Nanobody design against a DUF2442 domain-containing protein

A lone tryptophan in a loop was the most distinctive residue of the site on this bacterial DUF2442 domain-containing protein. The site also took in other aromatic residues, several acidic ones and an arginine.

Target sequence: MIIYITKAEFIEDYTVKLSFNDGMVMLVNLKNSIFNDHRKIFEPLKDVQYFKKFTLDTWTLVWPNGVDFAPEYLYELAVKQNEKAHNIIYH

Starting nanobody (VHH): EVQLVESGGGVVQPGGSLRLSCAASGFTISGYLMYWYRQAAGIERELIASIFPSGNTLYVDSVKGRFTISRDNSENTMYLQMNSLRAEDTGLYYCASLNLGPIRLRDREEYWGQGTLVTVSS

All structures and outcomes here were predicted by computation, and none was measured. Residues were numbered sequentially along each chain, without an antibody numbering scheme. Each step mutated the binder, starting from the best design so far.

Step 1. The bottom line on P53->Y + L105->V was poorer predicted binding. In the binder, P53 of CDR2 had rested against target E76, while L105 of CDR3 had only grazed target D68. The variant could not be placed reliably, leaving the cause unclear, and both mutations were dropped.

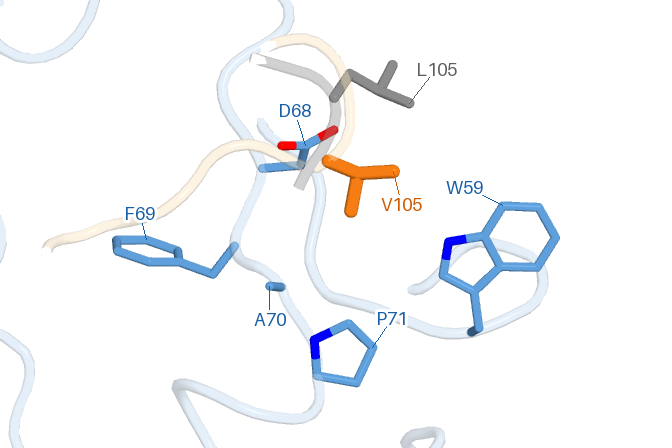
L105->V near target W59, D68 and A70, with the old side chain gray, the new one orange and target residues blue. Only one of the repeated predictions is pictured each time, with dashes for its possible hydrogen bonds; the text goes by what most predictions agree on, which may be fewer bonds.

Step 2. Variant L58->D + R106->F behaved as a severely compromised binder in the prediction and was discarded. Binder L58 had packed against target I3, and binder R106 had brushed target I41. No dependable pose remained. Adding a negative charge and removing a positive one may have suited this acidic site poorly.

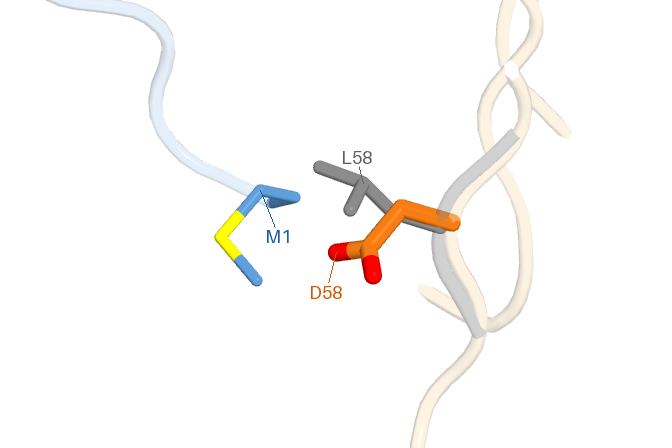
L58->D with target M1, the old binder laid onto the new pose.

Step 3. The predicted affinity conferred by F52->Y roughly equalled that of the best design so far. This CDR2 ring still lay against Y75 and E76 on the target helix and now also reached E72. The added hydroxyl apparently brought little, so F52 stayed.

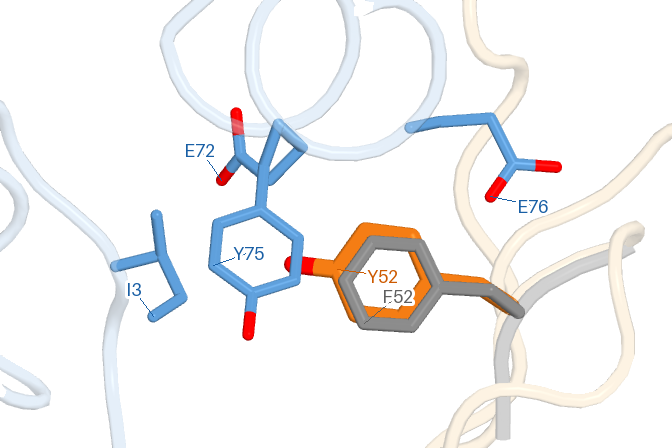
F52->Y with target I3, E72, Y75 and E76.

Step 4. Once G101->F + P102->W was introduced, the nanobody became a weaker binder in the model, with no trustworthy pose. Binder G101 had skimmed target A70 and Y73, while P102 had sat against target F69 and Y73 and shared a backbone hydrogen bond with A70. Two bulky rings may have crowded this stretch of CDR3, and neither was kept.

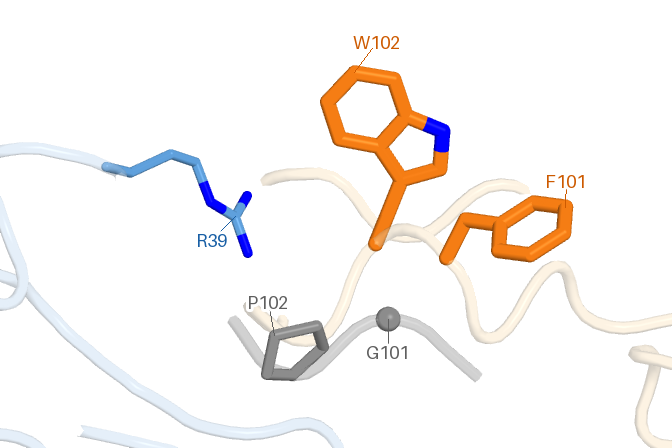
G101->F + P102->W with target R39, the old binder laid onto the new pose.

Step 5. Under R104->Y, interaction with the target was predicted to be disfavoured. The arginine had formed salt bridges with target D57 and D68, paired its backbone with that of D68 and packed against A70. The tyrosine variant found no convincing placement, plausibly because a neutral, rigid ring could not complement those acids. R104 was retained.

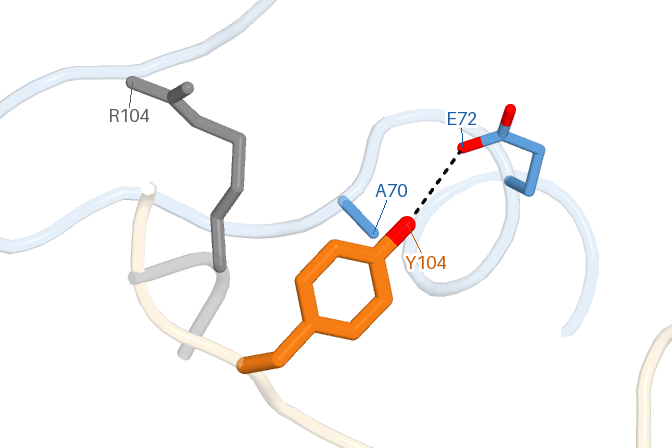
R104->Y with target A70 and E72, the old binder overlaid on the new pose.

Step 6. Against the target, L100->I was predicted to perform on par with the best design so far. The side chain stayed against target E72 and exchanged E76 for Y73. Either aliphatic shape seemed acceptable along this helix, and leucine remained.

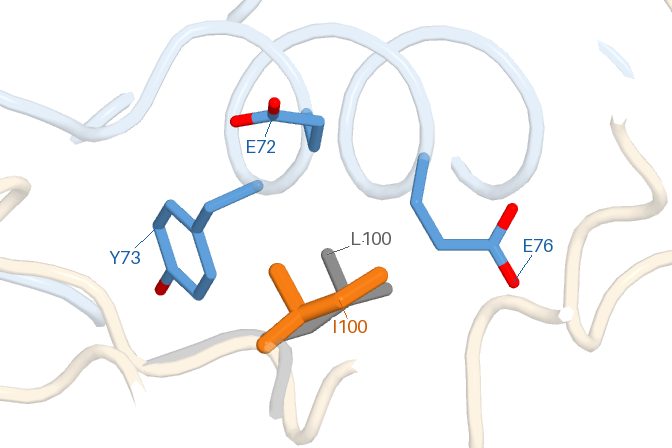
L100->I with target E72, Y73 and E76.

Step 7. For G101->S, the bottom line was improved predicted binding, and the mutation was carried forward. Glycine had lightly touched target A70 and Y73, whereas serine made no lasting contact. The pose shifted, and binder I103 took over from P102 both the packing against target F69 and Y73 and the backbone bond to A70. The benefit was probably indirect, perhaps through a less flexible loop.

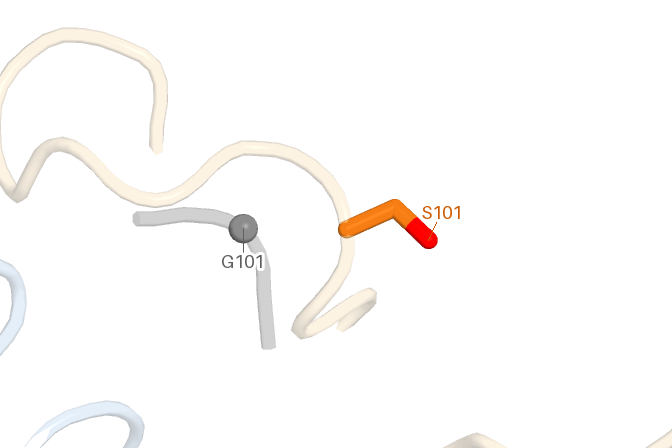
G101->S, with no target residue close enough to be drawn.

Step 8. Variant I103->L behaved as an improved binder in the model and became the best design so far. Isoleucine had contacted target S33, D37, F69 and Y73, but leucine settled against R39 and F42 as the pose moved again. Binder P102 recovered target F69 and the backbone bond to A70, and binder L58 regained target I3. Leucine branches farther from the backbone, which may have let positions 102 and 103 both fit.

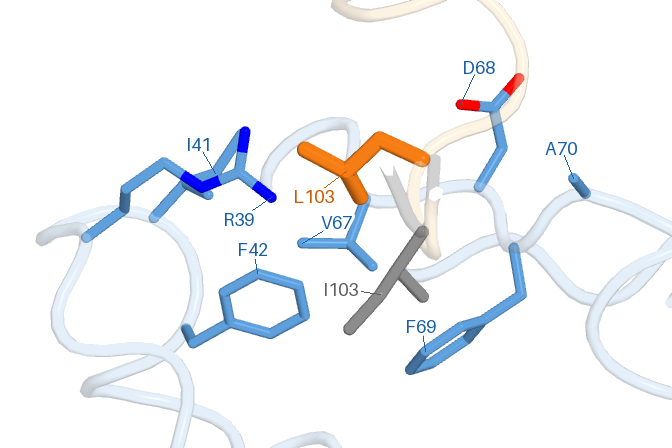
I103->L with target R39, I41, F42 and F69.

Step 9. The expected affinity with L103->D + D107->Q trailed far behind that of the best design so far, and the pair was rejected. Binder L103 had leaned on target R39 and F42, and binder D107 had formed a salt bridge with that arginine. No reliable pose emerged. A carboxylate beside an aromatic ring, the loss of the salt bridge, or both could have been responsible.

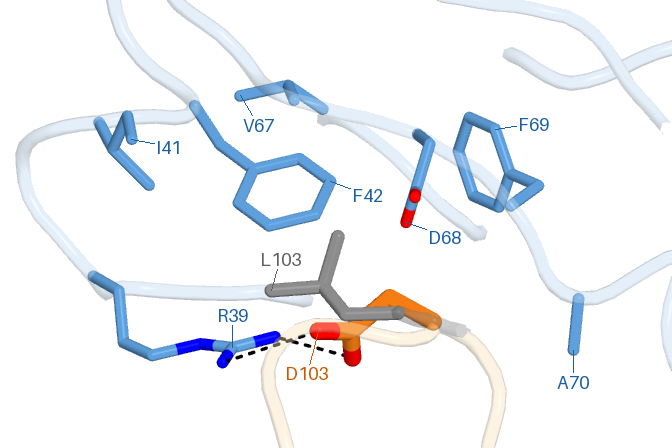
L103->D with target R39, I41, F42 and D68.

Step 10. With P53->D + L103->H introduced, the nanobody became a much weaker predicted binder, so neither mutation was kept. Binder P53 had been just within reach of target E76, and L103 had covered target R39 and F42. The new pose was uncertain. Aspartate may have repelled E76, and polar histidine may have been a poor substitute for leucine.

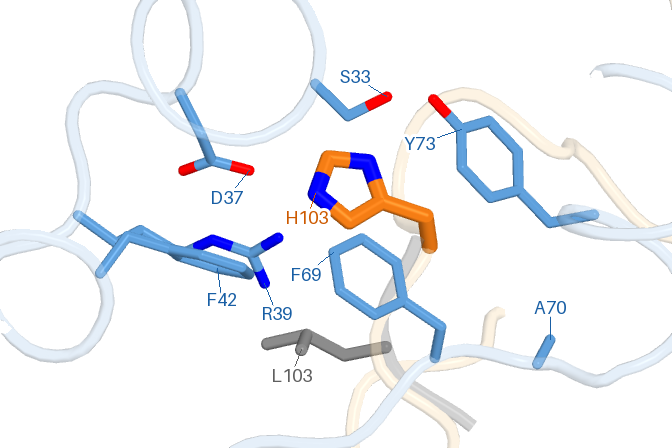
L103->H with target D37, R39, F42, F69 and Y73.

Step 11. Under S101->R, the modelled interaction was strongly disfavoured. Serine had by now made only glancing contact with target A70 and Y73, and the arginine variant had no dependable pose. The contacts did not explain so large a loss, though the loop may have needed a small residue here. S101 stayed.

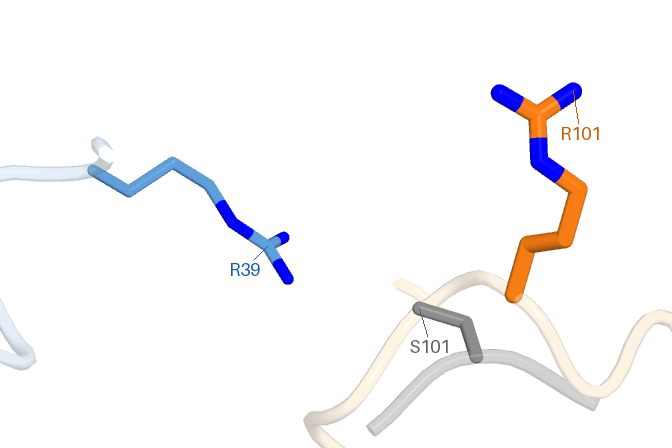
S101->R with target R39.

Step 12. The P102->I + L103->Y variant was computed to perform worse than the best design so far and was set aside. The pose shifted, and binder I102 lost proline's hold on target F69, Y73 and A70. Binder Y103 took those contacts, kept target F42 and hydrogen-bonded to D37. Binder R104 lost its backbone bond to target D68 and approached the like-charged R39, which may have outweighed the new contacts.

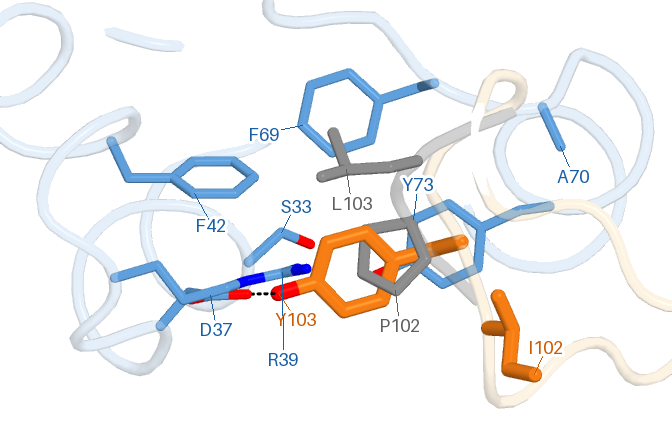
P102->I + L103->Y with target D37, R39, F42, F69 and Y73.

Step 13. The bottom line on L103->A was far poorer predicted binding. Alanine left target R39 and F42 and displaced binder P102 from target F69, Y73 and A70, while binder R104 moved onto the vacated patch. This single mutation suggested that leucine's nonpolar bulk helped hold CDR3 in register, and L103 was retained.

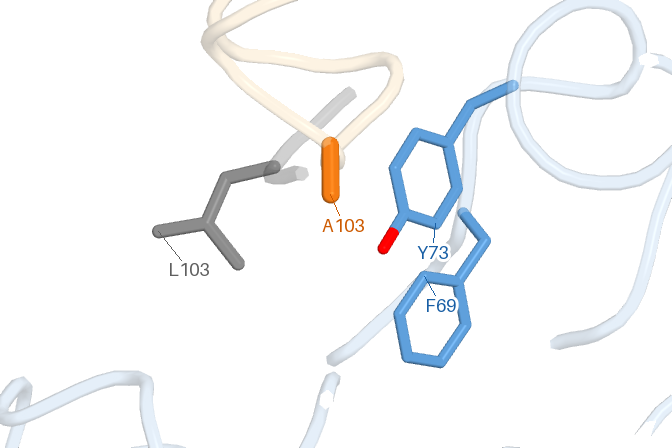
L103->A with target F69 and Y73, the old binder laid onto the new pose.

Step 14. Variant Y35->H + R104->N behaved as a compromised binder in the prediction and was dropped. Binder position 35 lost its faint contact with target E72. Binder N104 kept the backbone bond to target D68, but replaced the salt bridge with a hydrogen bond and no longer reached W59 or P71. Together with step 5, this hinted that arginine's length and charge were useful.

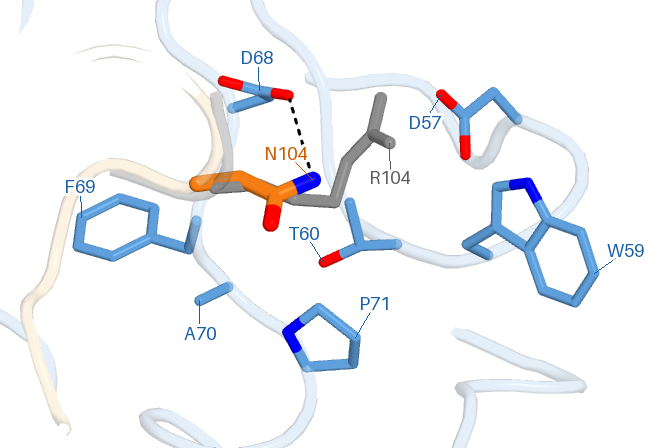
R104->N with target D57, W59, D68, A70 and P71.

Step 15. The predicted affinity conferred by N56->H + N99->K exceeded that of the best design so far, and both mutations were adopted. In CDR2, N56 had hardly reached target Y75, whereas H56 packed against it and hydrogen-bonded to it. Binder P53 also closed onto target E76. Position 99 had no stable contact before or after, although lysine's charge may have suited the acidic site. The two contributions were not separated.

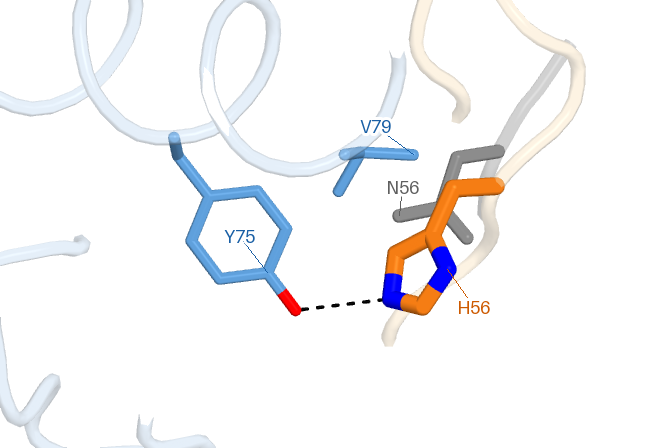
N56->H with target Y75 and V79.

Step 16. Once L33->V + L105->S was introduced, the nanobody became a tighter binder in the model, and the pair was carried forward. The shorter V33 in CDR1 drew back from target E72, which gained a salt bridge with binder R108. Where leucine had only grazed target D68, S105 hydrogen-bonded to it through both backbone and side chain. These polar gains apparently outweighed the loss of binder L58's contact with target I3 and binder R104's salt bridge to D68.

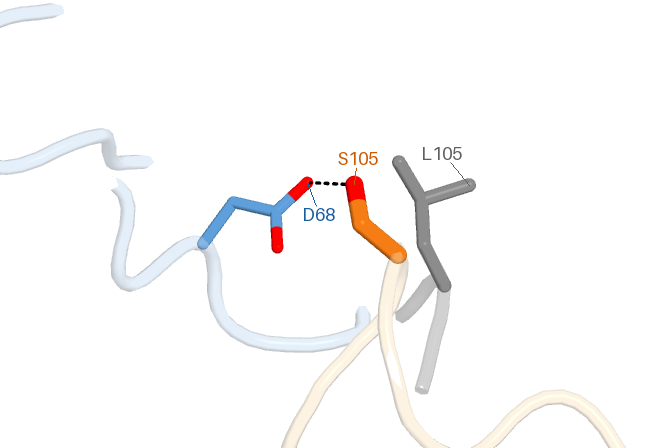
L105->S with target D68.

Step 17. Against the target, L58->N + P102->Y was predicted to perform worse than the best design so far and was not kept. Binder L58 had packed against target D22, which asparagine scarcely touched. Binder Y102 kept target Y73 and the backbone bond to A70 but traded F69 for S33 and D37, and binder R104 stopped packing against target D68. Gains elsewhere, including binder L103 against target F69, apparently did not compensate.

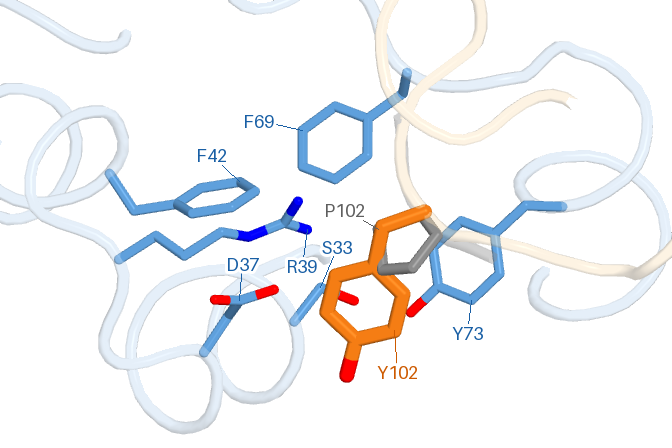
P102->Y with target S33, D37, F69 and Y73.

The best design overall came from step 16. It carried L33->V + N56->H + N99->K + G101->S + I103->L + L105->S, had a confidently modelled interface and was predicted to bind far better than the start.

Final sequence: EVQLVESGGGVVQPGGSLRLSCAASGFTISGYVMYWYRQAAGIERELIASIFPSGHTLYVDSVKGRFTISRDNSENTMYLQMNSLRAEDTGLYYCASLKLSPLRSRDREEYWGQGTLVTVSS

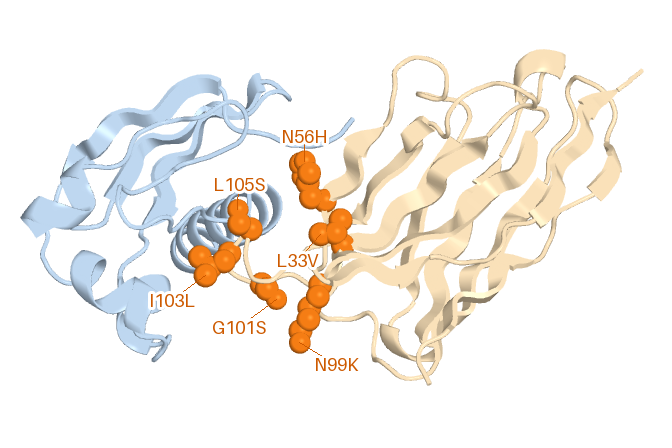
The final complex, with the target pale blue, the binder pale orange and the side chains that differ from the start as orange spheres.

The predictions favoured a binder whose CDR3 backbone paired with target A70 and D68. The preferred side chains were a small serine at 101, proline at 102 against target F69 and Y73, leucine at 103 against target F42, and a long, positive arginine at 104 across target W59, D68 and P71. Serine at 105, favoured together with valine at 33, added hydrogen bonds to target D68. Binder D107 and R108 supplied opposite charges to target R39 and E72, respectively.

Along the target helix, the predictions accepted either aromatic ring tried at binder position 52 and either aliphatic chain tried at 100. The favoured design also hydrogen-bonded binder S54 to target E76, and binder H56, which arrived with K99, to target Y75. The clearest things to avoid were arginine at 101, alanine at 103 and tyrosine at 104. On the weaker evidence of paired mutations, the predictions also favoured keeping P102 and L58 and leaving acidic side chains out of positions 53, 58 and 103.